# Redesigning a minibinder for a Sphingomonas ANTAR domain protein

The target is an ANTAR domain-containing protein from Sphingomonas, possibly just one domain of the full protein.

Target sequence: MAGQCDEPLDDRGTEAATPLSTGTVSILSKADRLRDRAARLRSEAVNCVAIAVRERDQDHAARLIDEAVTLTRRSAELLAKK

The binder is a helical miniprotein of 79 residues.

Starting sequence: SKAEAVAALESFVRENARSNVSEAEIRQAVRLAYRALDRVEREGGSESKEPGVDVAFLIFLELMSDEDAETAKRIMREA

Here is the predicted structure of the unmutated complex.
């Protein structure tokens, strides 16, 4: 049995929850944090674009687009981290 | 050239935009897409122009119907 949800490392008797998982979990946790941060940056870029295309002040719209490009670049850099 | 790229972008947007998008909105979107594509050059040469392309794509999605936008997103994911 297995509390299939509660104890990922003890009940595994199968490889699903165990030593490989411990090292893997640490790696996935870092990768998950980077992915989540990158996703937040992309979401912010999407918001900047949505505002910019509706903005009547052309200078403000241009600055929003510049920010969207910066956010998108930073997101890509996080995902490319070694 | 930049002029040819802008004309092509404008034609693409006009063909794919929702019917309720005004001429002013189309020109705004084209101007902003060009700015996004050009920004990398102004910062002194980047290894990649992909962020500007991604932003230009997002701009076009804002002018599309929900149906067309989902199709375009799917195509982008598969590429």
């Amino acid at each position: 049995m297995a509390g299939q949800c509660d104890e990922p490392l003890d009940d595994r008797g199968t490889e699903a929850a165990t030593p490989l998982s411990t090292g893997t979990v640490s790696i996935l946790s870092k990768a998950d944090r980077l992915r989540d941060r990158a996703a937040r940056l992309r979401s912010e870029a999407v918001n900047c674009v949505a505002i910019a295309v509706r903005e009547r002040d052309q200078d403000h719209a241009a600055r929003l687009i510049d920010e969207a490009v910066t956010l998108t670049r930073r997101s890509a850099e996080l995902l490319a981290k070694k | 050239s930049k002029a040819e790229a802008v004309a092509a972008l404008e034609s693409f947007v006009r063909e794919n935009a929702r019917s309720n998008v005004s001429e002013a909105e189309i020109r705004q979107a084209v101007r902003l897409a060009y700015r996004a594509l050009d920004r990398v050059e102004r910062e002194g040469g980047s290894e990649s122009k992909e962020p500007g392309v991604d932003v230009a794509f997002l701009i076009f999605l804002e002018l599309m119907s929900d149906e067309d936008a989902e199709t375009a997103k799917r195509i982008m994911r598969e590429a």

The site is a mostly helical surface running from A45 to A76 of the target. It mixes nonpolar residues, including V46, V49, V53, I65 and V69, with charged ones such as R54, D66 and R73. The binder faces it with helices 2 and 3.

Every structure here is computed rather than measured, so read each binding effect as a prediction. Each trial makes swaps in the parent sequence, the best binder so far, and is compared with it.

## Trial 1: R31->N/L32->Y/L58->Y

In helix 2, R31 grazes the target's Q58, and L32 nestles among its A52, V53, A61 and I65. L58, in helix 3, rests on the target's V46 and V49.

The predicted effect is strongly unfavorable. The binder shifts, none of the new side chains holds a contact, and its Q28 loses hydrogen bonds to the target's backbone. Tyrosine may fit poorly where leucine sat, though the swaps can't be separated.

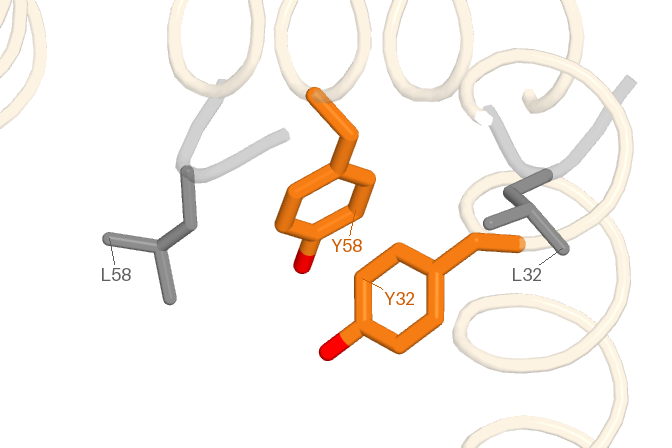
L32->Y/L58->Y, with the old binder laid onto the new pose, old side chains in gray and new in orange; target residues would be blue, but none is close enough to draw. These views use one predicted model apiece and draw its polar contacts as dashes; the text counts only contacts that most of the models share.

## Trial 2: R35->H/I59->Y

R35, in helix 2, hydrogen-bonds to the backbone of the target's A62 and forms a salt bridge with its D66. I59, in helix 3, sits against the target's V49, V53 and I65.

Of the two, the parent sequence is by far the better predicted binder. The variant has no reliable placement. Histidine is shorter than arginine and mostly neutral, while tyrosine may crowd the nonpolar patch.

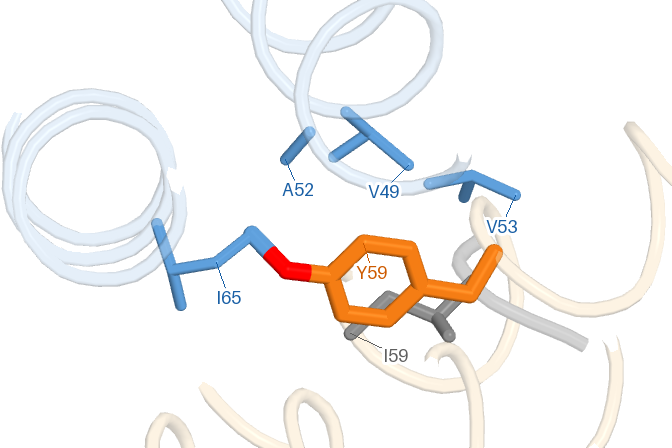
I59->Y beside the target's V49, A52, V53 and I65.

## Trial 3: R31->H/V55->F

R31 only brushes the target's Q58, while V55, in helix 3, meets its I65, A68 and V69.

This binder is predicted to bind more weakly than the parent sequence. H31 makes no lasting contact. F55 reaches the target's V49 and T72, but the binder's P51 loses its contacts and L58 leaves the target's V46. The ring may be propping its neighbors away.

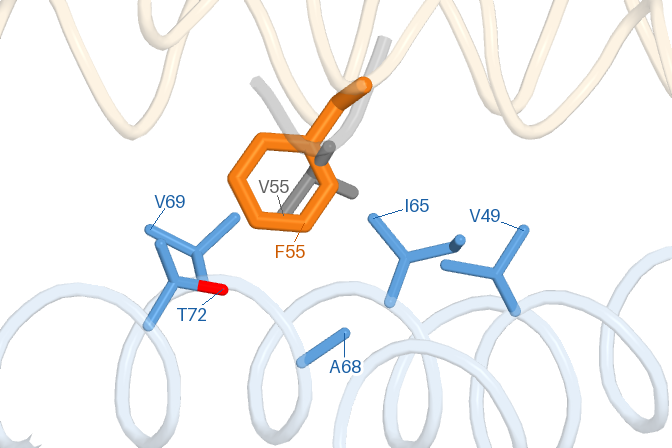
V55->F among the target's V49, I65, A68, V69 and T72.

## Trial 4: R31->T/G52->W/E62->V

R31 skims the target's Q58, and G52, in helix 3, skims its V69. Farther along that helix, E62 lies against the target's A50 and V53 and pairs with its R54.

The modeled effect is unfavorable. W52 gains a hold on the target's V69, T31 has no stable partner, and V62 keeps only the target's A50. The binder's R35 also loses its salt bridge to the target's D66. The lost charge pairs probably outweigh the added nonpolar contact.

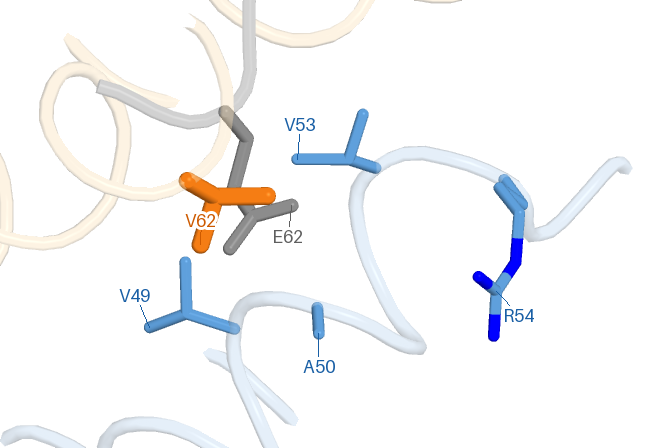
E62->V near the target's V49, A50, V53 and R54.

## Trial 5: V55->L/E62->W

V55 touches the target's I65, A68 and V69, and E62 supplies the salt bridge to its R54.

Between parent sequence and variant, the prediction heavily favors the parent. The variant's position on the target is uncertain. Tryptophan removes a negative charge, and both swaps add bulk that the interface may have no room for.

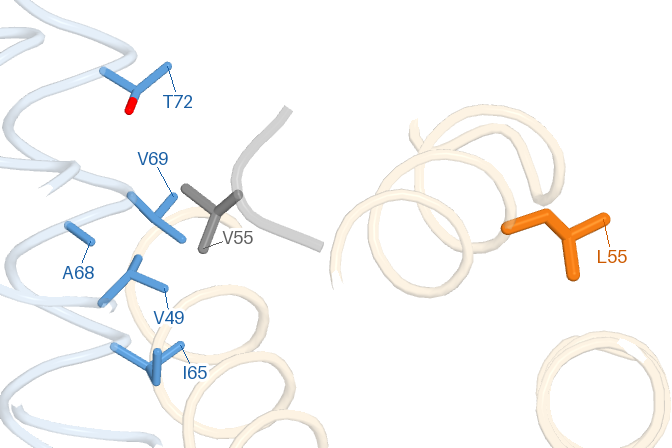
V55->L laid onto the earlier pose, with the target's V49, I65, A68, V69 and T72.

## Trial 6: Q28->M/P51->W

Q28, in helix 2, hydrogen-bonds to the target's backbone at A52 and E55. P51, in helix 3, leans on the target's T72 and R73.

This variant is expected to bind less well than the parent sequence. W51 extends to the target's A76, and M28 settles against its Q58. Methionine can't replace glutamine's hydrogen bonds, which may cost more than tryptophan's reach returns.

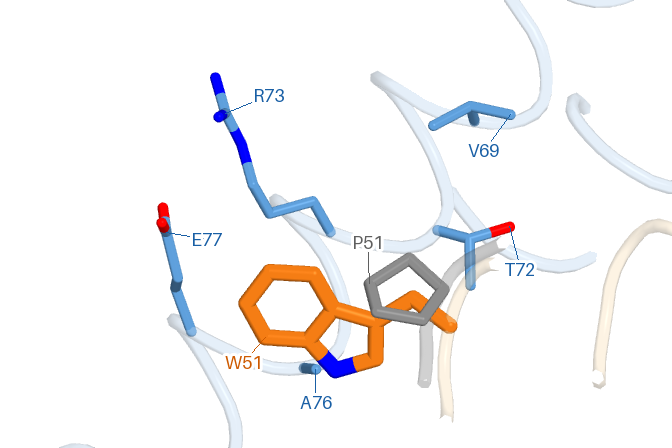
P51->W with the target's V69, T72, R73, A76 and E77.

## Trial 7: R31->K/L58->K

R31 lightly touches the target's Q58, and L58 covers its V46 and V49.

The computed effect is very unfavorable, and no dependable binding mode emerges. Arginine to lysine is a mild change, so the likelier problem is the charge that the binder's K58 brings to a nonpolar surface.

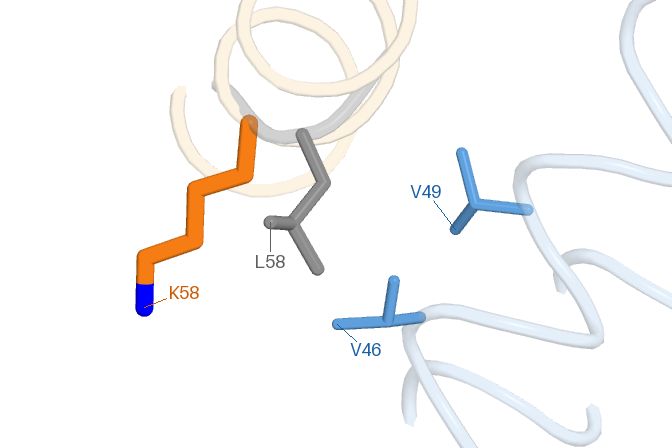
L58->K laid onto the earlier pose, facing the target's V46 and V49.

## Trial 8: K2->R/V40->A/A72->G

These swaps fall in the binder's helices 1, 2 and 4, respectively. None of the old residues makes a sustained target contact.

Of the two, the variant is the better predicted binder, and it becomes the parent sequence. A40 grazes the target's V69, while R2 and G72 make no lasting contact. Elsewhere, the binder's R35 gains contact with the target's I65, E43 hydrogen-bonds to the target's T70, and K73 meets the target's V46. Smaller side chains may let the helices settle differently, but the contacts don't reveal which swap helps.

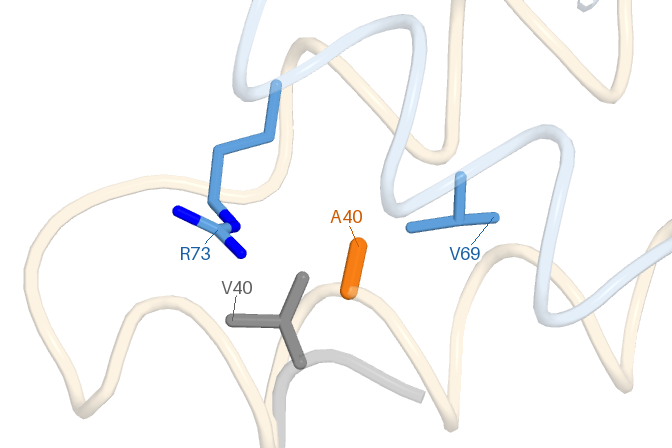
V40->A near the target's V69 and R73.

## Trial 9: P51->L/I59->R

P51 rests on the target's T72 and R73, and I59 on its V49, V53 and I65.

This binder is predicted to bind far more weakly than the parent sequence. It can't be placed with confidence. Arginine brings a long, charged side chain into a nonpolar patch, a plausible cause that leaves leucine's own effect unknown.

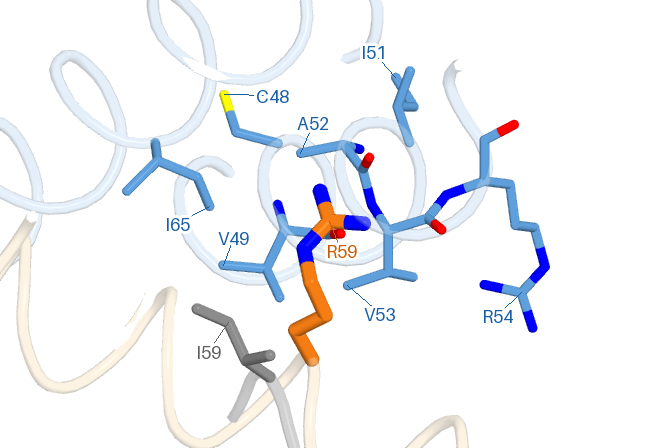
I59->R laid onto the earlier pose, with the target's C48, V49, I51, A52, V53, R54 and I65.

## Trial 10: E43->Q/L58->W/R77->D

E43, in helix 2, hydrogen-bonds to the target's T70 and pairs with its R73. L58 covers the target's V46 and V49, and R77, in helix 4, brushes its R42.

The predicted effect is unfavorable. W58 keeps leucine's partners and adds the target's R42, but D77 finds no steady partner and Q43 only skims the target's R73. Losing the salt bridge to a neutral amide may explain part of the drop.

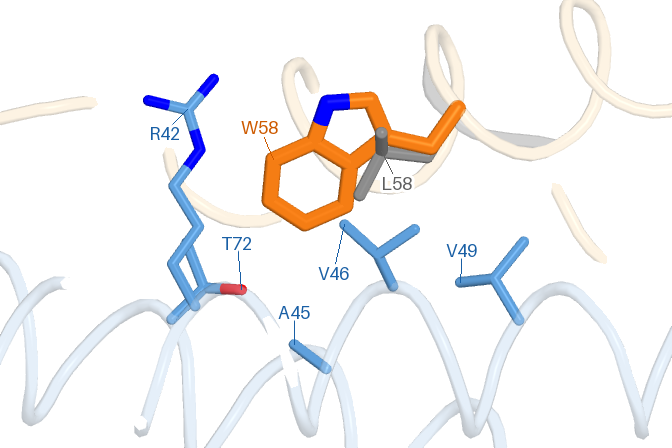
L58->W with the target's R42, A45, V46, V49 and T72.

## Trial 11: N20->G/P51->I

N20 lies in a binder loop with no regular target contact. P51 sits against the target's T72 and R73.

Between the two, the prediction favors the variant, so both swaps join the parent sequence. I51 keeps proline's partners, and G20 stays out of contact. The binder's V55 trades the target's I65 for T72, and the binder's K73 leaves the target's V46. Isoleucine may seat helix 3 better, or glycine may ease the loop; the contacts don't settle it.

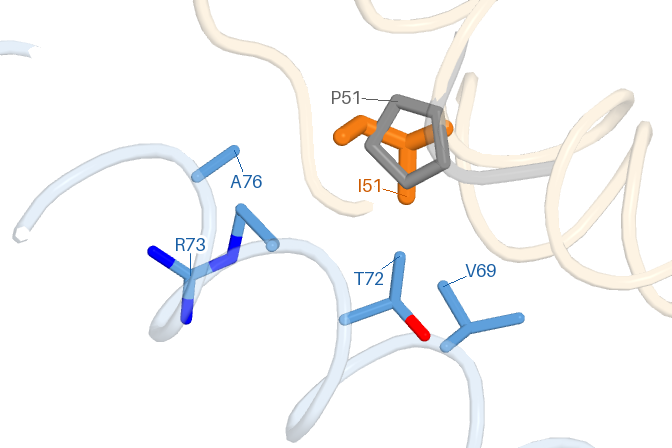
P51->I beside the target's V69, T72, R73 and A76.

## Trial 12: L32->N/I51->V

L32 fills the space among the target's A52, V53, A61 and I65, while I51 meets its T72 and R73.

This variant is expected to bind much more weakly than the parent sequence. V51 retains isoleucine's contacts and adds the target's V69, but N32 keeps only the target's I65. A polar amide in leucine's nonpolar seat is the likelier cause.

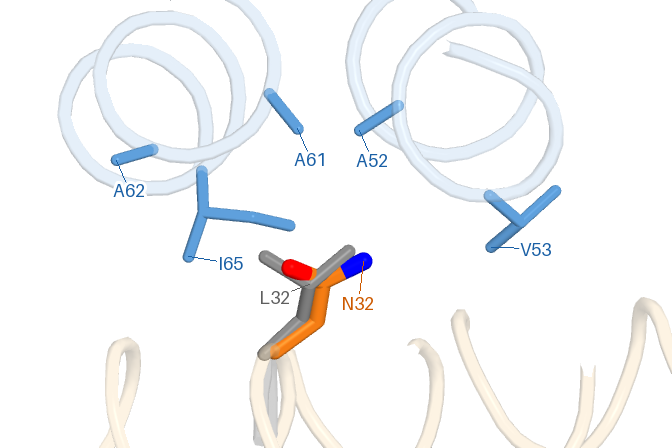
L32->N among the target's A52, V53, A61, A62 and I65.

## Trial 13: R39->E/I51->L/I59->E

R39, in helix 2, lies along the target's V69 and pairs with its D66. I51 touches the target's T72 and R73, and I59 its V49, V53 and I65.

The modeled effect is strongly unfavorable, with no trustworthy placement. E39 would be expected to repel the target's D66, and E59 would bury a charge. Either could mask what leucine does.

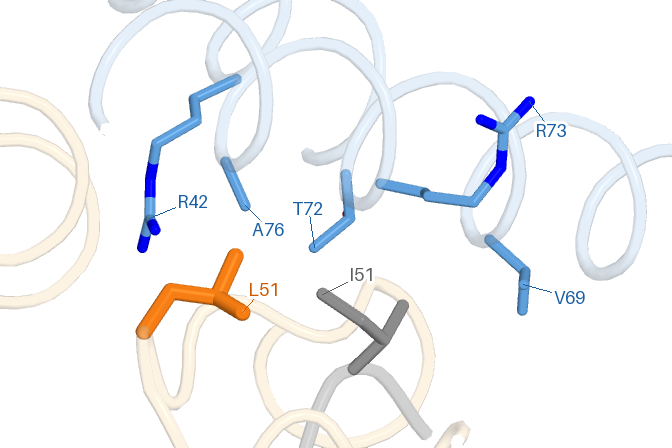
I51->L laid onto the earlier pose, with the target's R42, V69, T72, R73 and A76.

## Trial 14: E43->D/V55->F

E43 engages the target's T70 and R73. V55 now sits against the target's A68, V69 and T72.

Of the two, the parent sequence is the better predicted binder. D43 keeps the salt bridge but loses the hydrogen bond to the target's T70, which the binder's R39 picks up. F55 again adds the target's V49. The contacts don't clearly explain the decline, though aspartate's shorter reach or phenylalanine's bulk could contribute.

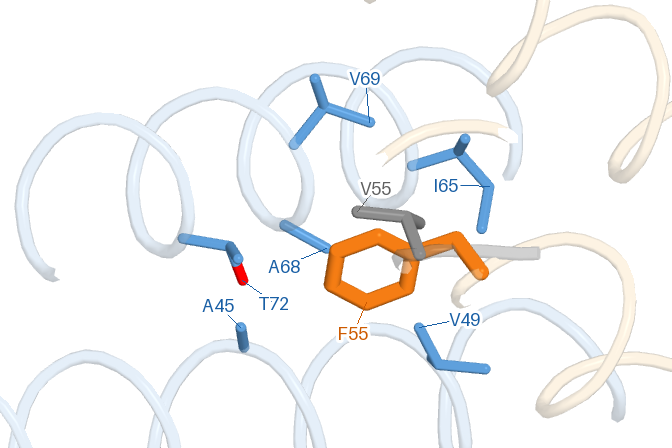
V55->F with the target's A45, V49, I65, A68, V69 and T72.

## Trial 15: Q28->E/A40->I/I59->E

Q28 hydrogen-bonds to the target's backbone at A52 and E55. A40 grazes the target's V69, and I59 contacts its V49, V53 and I65.

This binder is predicted to bind far less well than the parent sequence. Its docking is uncertain. Glutamate lacks glutamine's hydrogen-bond donor, I40 adds bulk, and E59 again sets a charge against nonpolar residues, so several causes are possible.

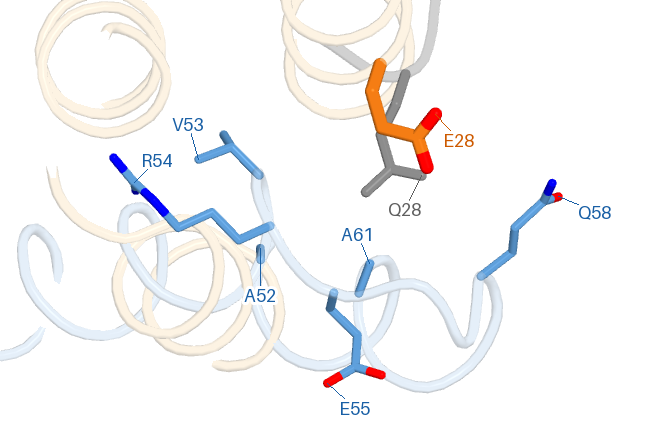
Q28->E laid onto the earlier pose, with the target's A52, V53, R54, E55, Q58 and A61.

## Trial 16: I51->G/L58->N

I51 rests on the target's T72 and R73, and L58 spans its A45, V46 and V49.

The computed effect is very unfavorable. G51 and N58 make only glancing contacts, and the binder's V55 loses the target's T72. Stripping nonpolar surface from both positions probably loosens helix 3.

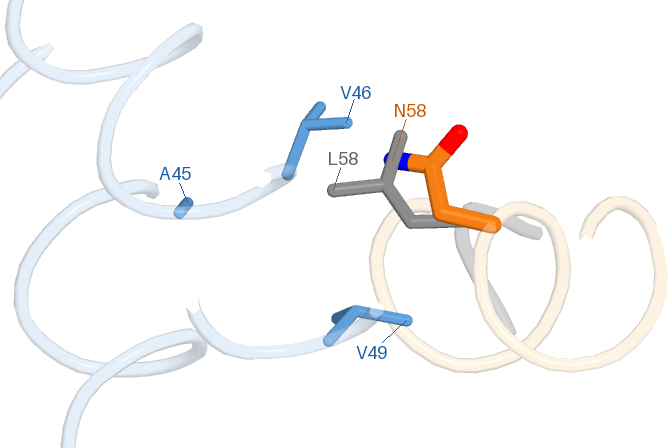
L58->N facing the target's A45, V46 and V49.

## What this target wants

The best design comes from trial 11 and carries K2->R/N20->G/V40->A/P51->I/A72->G. It is predicted to bind far better than the start, with a confidently modeled interface.

Final sequence: SRAEAVAALESFVRENARSGVSEAEIRQAVRLAYRALDRAEREGGSESKEIGVDVAFLIFLELMSDEDAETGKRIMREA

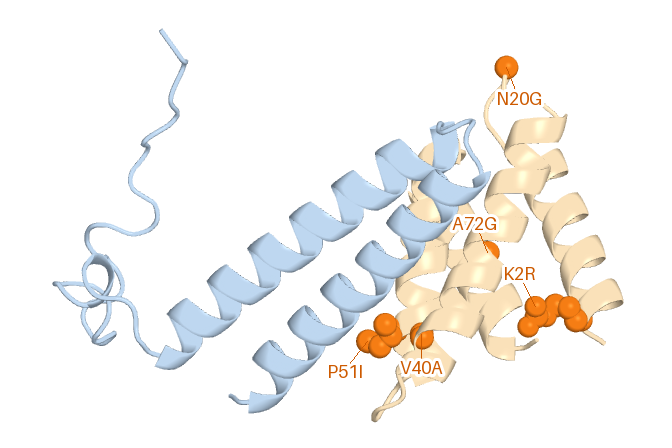
The final complex, with the target in pale blue, the binder in pale orange and side chains that differ from the start as orange spheres.

The predictions favor medium-sized aliphatic side chains along the target's nonpolar stripe. The binder's L32 and I59 share the target's V53 and I65, L58 covers its A45, V46 and V49, and V55 and I51 continue the interface toward its V69, T72 and R73.

Around that core, they favor matched polar partners: the binder's R35 and R39 for the target's D66, E43 for its T70 and R73, E62 for its R54, and Q28 for its backbone at A52 and E55.

They disfavor variants with polar or charged residues at binder positions 32, 58 or 59, aromatic rings in the core, or broken salt bridges, even when new contacts appear. Because every trial combines swaps, these preferences are inferred from patterns, and no single swap's effect is isolated.